# Designing a minibinder for a bacterial anti-sigma factor antagonist

The target is an anti-sigma factor antagonist from bacteria.

Target sequence: MDLGLESSERDGFSVLAVSGEVDVATVPRLREQLHGLVAAGSTRIIVDLDSVDFLDSTGLGVLVGALKRVRSHDGTLSLVCTQPRIRKVFEVTGLTKVFDLFDSVDEAVAGTEG

Starting minibinder: PSLLDQVRAVWLRYADSGEYERGARFLARRYSRAQLHEVLRLAQEEEPDPITRAGVRVNALAALEQ

Backbone model:
Amino acid sequence: MDLGLESSERDGFSVLAVSGEVDVATVPRLREQLHGLVAAGSTRIIVDLDSVDFLDSTGLGVLVGALKRVRSHDGTLSLVCTQPRIRKVFEVTGLTKVFDLFDSVDEAVAGTEG
Amino acid sequence: PSLLDQVRAVWLRYADSGEYERGARFLARRYSRAQLHEVLRLAQEEEPDPITRAGVRVNALAALEQ
Repeated sequence: MDLGLESSERDGFSVLAVSGEVDVATVPRLREQLHGLVAAGSTRIIVDLDSVDFLDSTGLGVLVGALKRVRSHDGTLSLVCTQPRIRKVFEVTGLTKVFDLFDSVDEAVAGTEG
Repeated sequence: PSLLDQVRAVWLRYADSGEYERGARFLARRYSRAQLHEVLRLAQEEEPDPITRAGVRVNALAALEQ
């Protein structure tokens, strides 16, 4: 069980870099970090999944819940993911219809500036 | 209430609390695998709100992974 979480700031966005495995054993840490960002007033969030080795439906559920919460505060939550295996998980679950997926943090910032 | 209505209510309850994994466990204990697969189809075909649709479908998938 190995999950890494690292937050930073970029151009007014809170960037949460996630590494390792996101599953039922690790998801409480991911959920708590995302809730903490929203509680601290972050309304422009980028979750960088490019170092994630495994992502199951429990992890997807946490991301959808975070999106719902951010949207209730008129914010945004975008994803960075280039790995075909992980992108496929979003495609087969229909989550590409609700999440914007970008190839880099730079692109996520440019794509969600309004 | 329809099967979709029931599962939507479970998702909404646990999404509000942030306890997503408990919602999946509840579904796995309450519904058969056939019912959970039917939820995947019903949500895709009949749930108009994209975030709710995604949440219900992912919750059912997580329950099937139990």

All structures and binding outcomes here are computed predictions, untested by experiment.

## The loop after helix 1 and its neighbors

Problem: What happens when the binder takes D16->Q in the loop, E21->V in helix 2 and E65->D in helix 4?

Solution: Predicted affinity decreases, so the starting design remains the current lead. D16 and E21 give up salt bridges to target K68 and R31, although V21 packs against target V24 and T58. The shorter D65 loses a hydrogen bond to target S57. Losing charge pairs plausibly hurts, but the three effects cannot be separated.

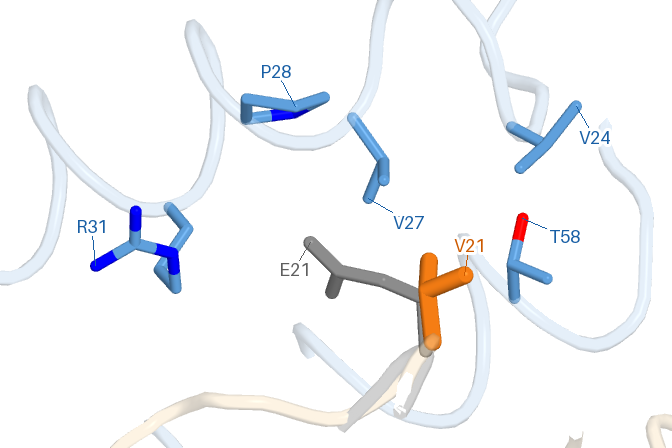
E21->V near target V24, R31 and T58, with the old side chain gray, the new one orange and target residues blue. Each close-up shows one of several predicted models, with close polar atoms joined by dashes; the text follows the consensus of the predictions, so the two can differ.

Problem: How does G18->P in the loop fare?

Solution: The design is more likely to bind, by the model, and becomes the current lead. Position 18 keeps its backbone hydrogen bond to target R31. Further away, binder R57 gains a hydrogen bond to the backbone of target T93, and binder E65 packs against target S57. Proline may stiffen the loop in a useful shape.

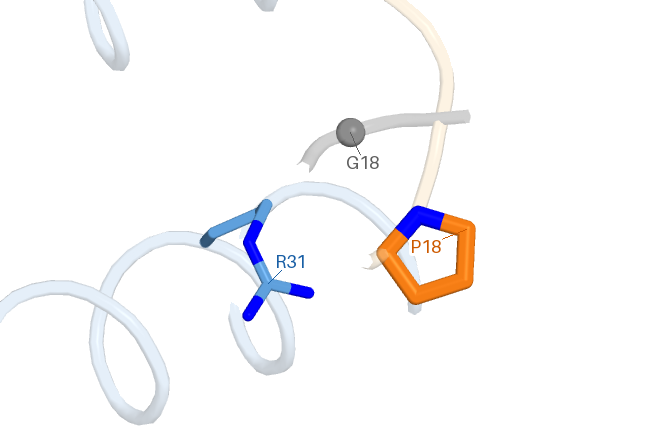
G18->P beside target R31, with the old binder laid onto the new pose.

Problem: What about A24->I and A28->K in helix 2, with Q35->E in helix 3?

Solution: Predicted affinity increases, and all three carry forward. None steadily touches the target before or after, but binder D16 gains a salt bridge to target R69. The benefit may be indirect, and no single mutation can claim it.

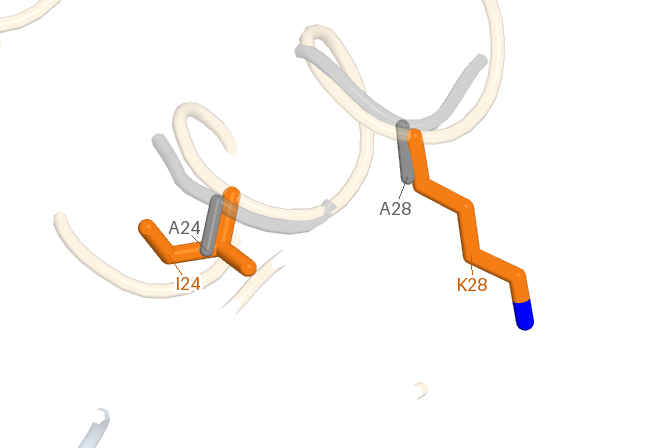
A24->I and A28->K, with no target residue close enough to draw.

## Helix 4 and the supporting scaffold

Problem: What does L61->T do in helix 4?

Solution: It lowers predicted affinity and is dropped. Leucine grazes target S57 and T93, whereas threonine reaches only S57, and binder E65 stops packing on that serine. A longer, nonpolar side chain may fill this edge better.

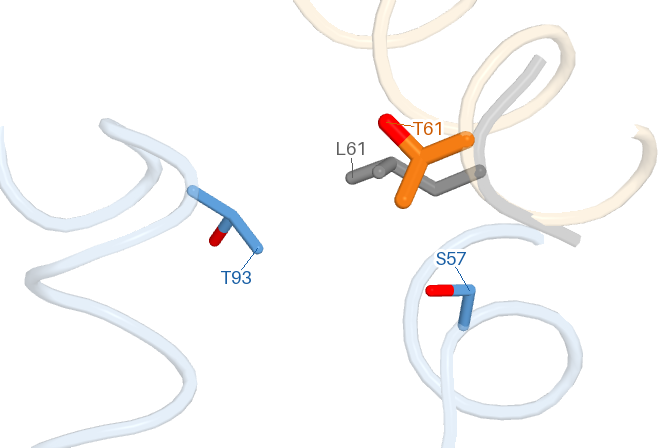
L61->T near target S57 and T93.

Problem: How do R13->Q in helix 1, L27->A in helix 2 and R57->K in helix 4 work together?

Solution: By the model, this design is less likely to bind, so the current lead stays. Positions 13 and 27 have no steady target contact either way, and K57 brushes target T93 just as arginine does. The contacts do not explain the decline.

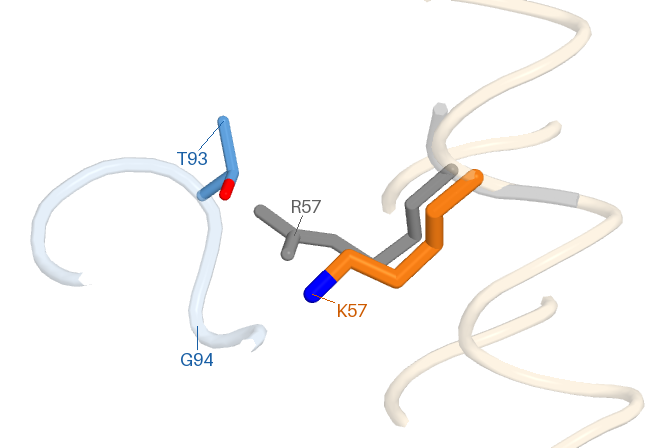
R57->K near target T93 and G94.

Problem: Does S2->G, near the binder's N-terminus, make a difference?

Solution: Predicted affinity is essentially unchanged, and serine stays. Neither residue makes lasting contact with the target.

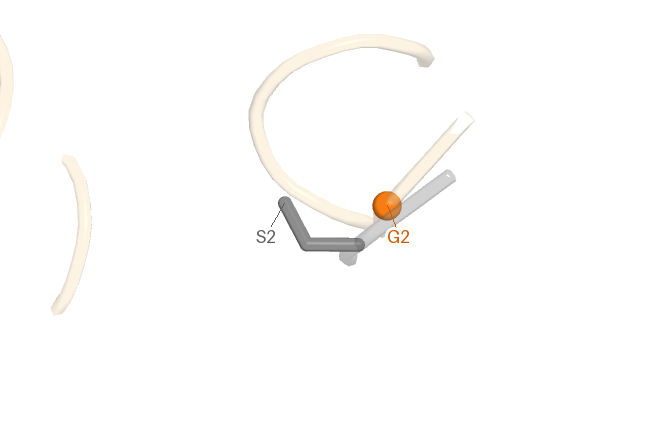
S2->G, with no target residue close enough to draw.

Problem: What follows from S17->D in the loop, with V58->F and E65->T in helix 4?

Solution: Predicted affinity decreases sharply, and the design is set aside. The model cannot place it reliably, so its contacts are unknown. In the current lead, S17 makes a backbone hydrogen bond to target R31, E65 hydrogen-bonds to target S57, and V58 nestles against target S57, L60 and L95. Phenylalanine may be too bulky there, but the other mutations could also be responsible.

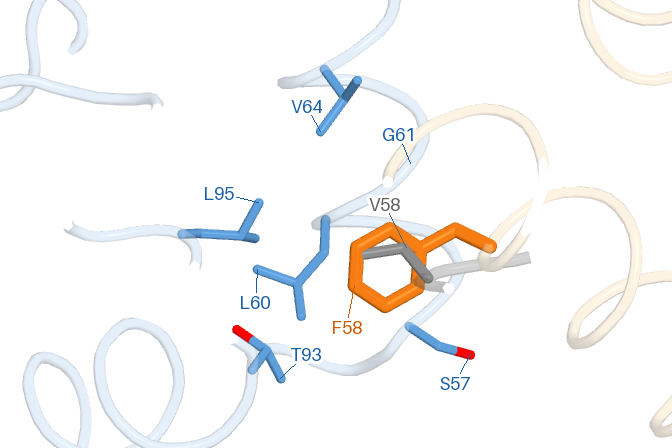
V58->F among target S57, L60, G61, V64, T93 and L95.

Problem: What does R13->Q do alone?

Solution: Predicted affinity holds steady, and the current lead is kept. Position 13 still has no steady target contact, so the earlier three-mutation decline probably involves L27->A, R57->K or the combination.

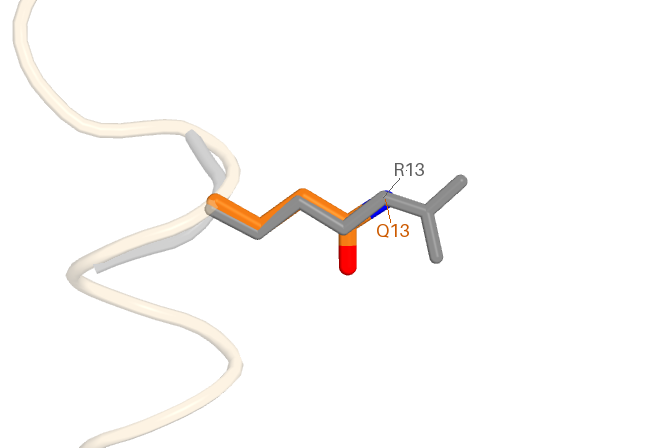
R13->Q, with no target residue close enough to draw.

Problem: How does L61->E compare with the current lead?

Solution: It is less likely to bind, by the model, and leucine stays. Glutamate brushes target S57 but loses target T93, while binder A54 stops packing on target V98. Like threonine, it suggests that polar side chains suit this position poorly.

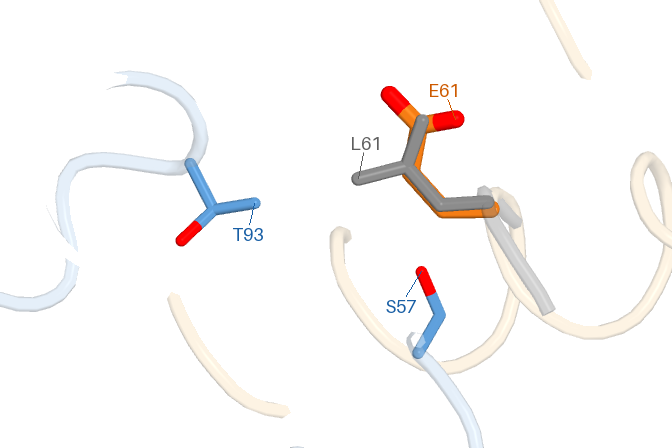
L61->E near target S57 and T93.

## The polar rim of the interface

Problem: What comes of D16->E and P18->D in the loop, plus L61->V in helix 4?

Solution: Predicted affinity falls steeply, and none is kept. E16 trades a salt bridge with target R69 for one with target K68, both new loop residues hydrogen-bond to target H35, and V61 packs on target S57. However, binder S17 loses its backbone bond to target R31, and binder E65 its packing on target S57. The new bonds may not repay losing the proline and leucine.

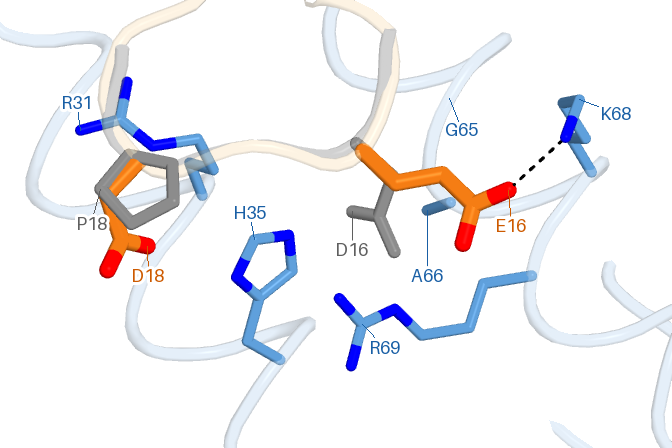
D16->E and P18->D near target R31, H35, K68 and R69.

Problem: What about Y20->F in helix 2, A62->N in helix 4 and Q66->L at the C-terminus?

Solution: The model rates binding less likely, leaving the current lead in place. F20 preserves packing on target T58, G61 and V62, and position 66 still only skims target T58. N62 adds hydrogen bonds to target S57 and T58, but binder E65 loses its packing and backbone bond with that serine. Asparagine may compete with E65, though it is not tested alone.

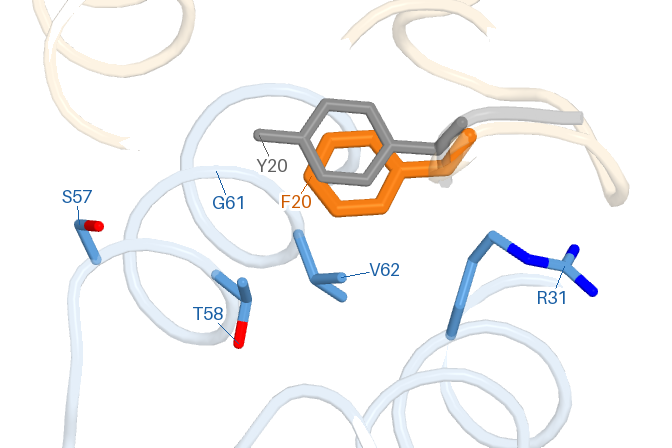
Y20->F near target T58, G61 and V62.

Problem: How does the binder respond to D5->E in helix 1, Q44->E in helix 3 and N59->F in helix 4?

Solution: Predicted affinity increases, making this the current lead. Q44 only grazes target K97, while the negatively charged E44 forms a salt bridge with it. Positions 5 and 59 make no steady target contact. Binder I24 now packs on target T58, and binder V58 eases off target S57. The charge pair is a plausible contributor, but credit belongs to the group.

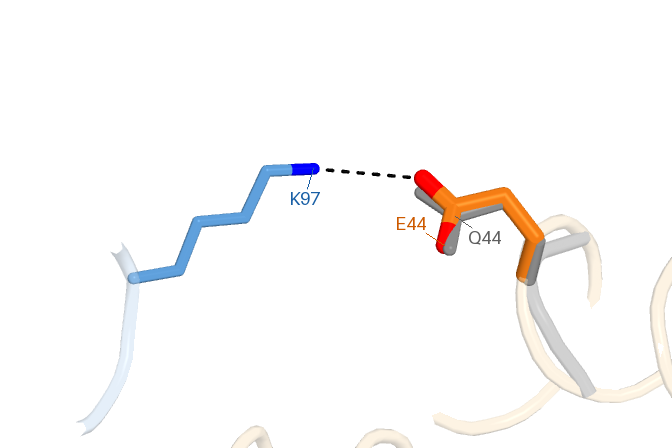
Q44->E beside target K97.

## Helix 4 and its flanks

Problem: What does R57->K do by itself?

Solution: Predicted affinity stays about level, so arginine remains. Lysine keeps the positive charge and turns a glancing contact with target T93 into a hydrogen bond to its backbone. With R13->Q also neutral, suspicion for the earlier decline shifts toward L27->A, perhaps through weaker packing inside the binder.

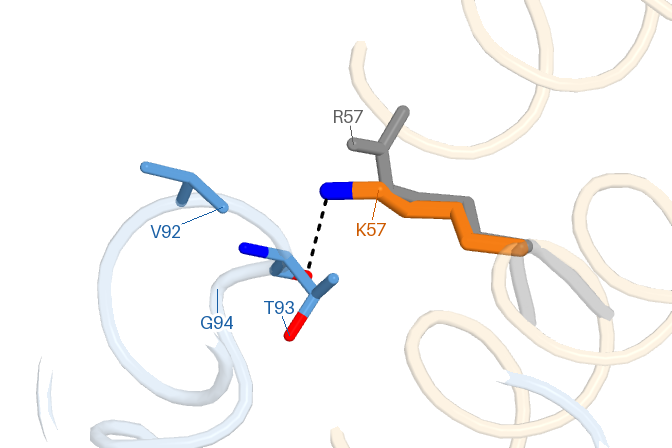
R57->K near target V92, T93 and G94.

Problem: What is the effect of A15->T in helix 1, with P50->Y and I51->N in helix 4?

Solution: Predicted affinity decreases, and the mutations are discarded. N51 swaps isoleucine's packing on target L67 and K68 for a hydrogen bond to target R71. Y50 packs on target K97, which now also has the like-charged binder R53 nearby. T15, like alanine, touches the target only lightly. Lost hydrophobic packing and charge repulsion are both possible costs.

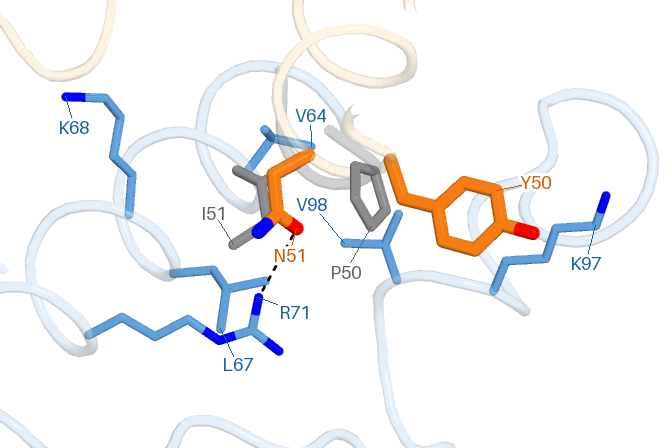
I51->N and P50->Y near target L67, K68, R71 and K97.

Problem: What happens with A15->N in helix 1, E44->R in helix 3 and E65->D in helix 4?

Solution: The design is about as likely to bind, by the model, and the current lead stands. R44 loses the salt bridge to target K97, and N15 remains peripheral. D65 keeps a hydrogen bond to target S57, sheds its other contacts there and no longer sits close to the like-charged target D56. Binder V58 and A62 gain contacts with target S57, so gains may offset losses.

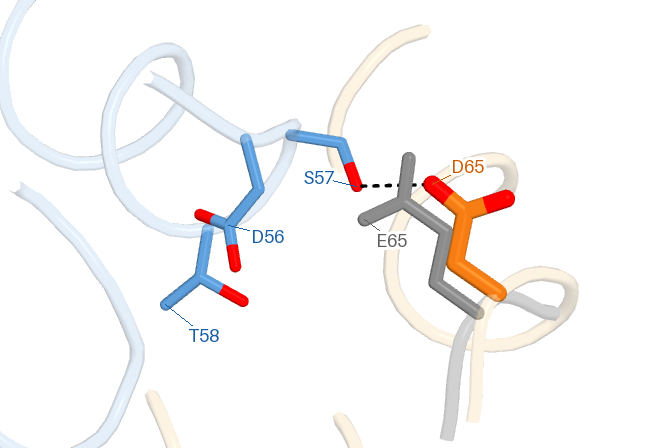
E65->D near target D56, S57 and T58.

Problem: How does P18->K in the loop combine with I51->W and V58->T in helix 4?

Solution: Predicted affinity drops heavily, so none carries forward. T58 only skims target L60 and L95, where valine packs. W51 keeps target L67 but exchanges K68 for R71 and V98. K18 makes a backbone bond to target R31, yet binder S17 loses its own, and binder D16 loses its bonds to target H35 and R69. A loosened loop and a polar group in a hydrophobic patch could both contribute.

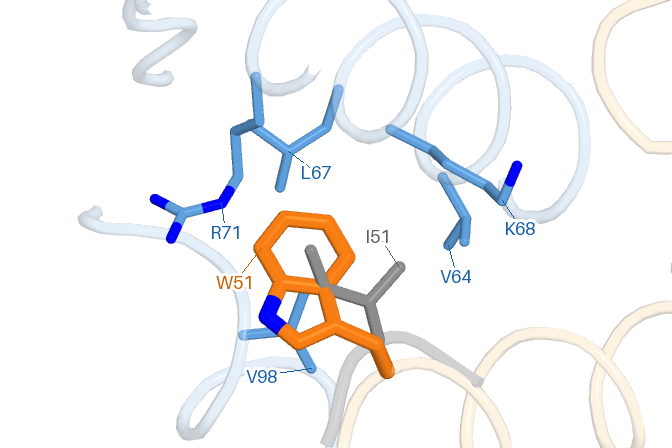
I51->W near target L67, K68, R71 and V98.

## What this target wants

The best design carries D5->E, G18->P, A24->I, A28->K, Q35->E, Q44->E and N59->F. It has a confidently modelled interface and far higher predicted affinity than the start.

Final sequence: PSLLEQVRAVWLRYADSPEYERGIRFLKRRYSRAELHEVLRLAEEEEPDPITRAGVRVFALAALEQ

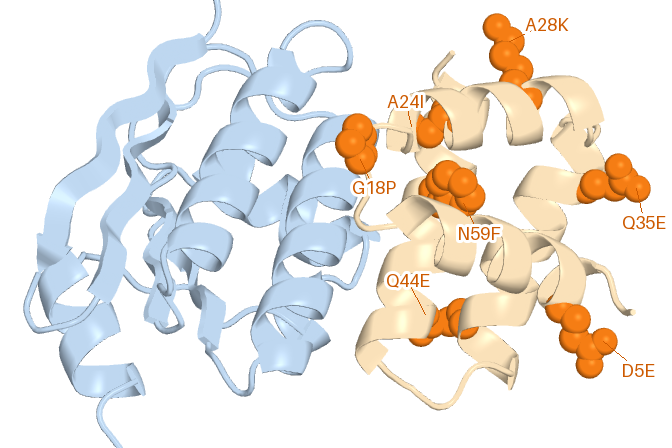
The final complex, with the target pale blue, the binder pale orange and side chains that differ from the start as orange spheres.

The predictions favor compact nonpolar side chains along binder helix 4: I51 on target L67 and K68, A54 on target V98, V58 on target L60 and L95, and A62 on target S57. Binder W11, Y20 and I24 extend the packing to target K68, G61 and T58. Leucine is preferred at binder position 61, despite its light contact.

Around this core, they favor proline at binder position 18, the only improvement traced to a single mutation, beside S17's backbone bond to target R31. Acidic D16, E21 and E44 meet target R69, R31 and K97, although the last pairing appears dispensable. Binder E65 hydrogen-bonds to target S57.

The predictions disfavor polar replacements at binder position 61. Designs that remove P18, or put polar or bulky residues at 51 or 58, also fare worse, though always alongside other mutations. New hydrogen bonds alone do not ensure higher predicted affinity, especially when existing packing is lost.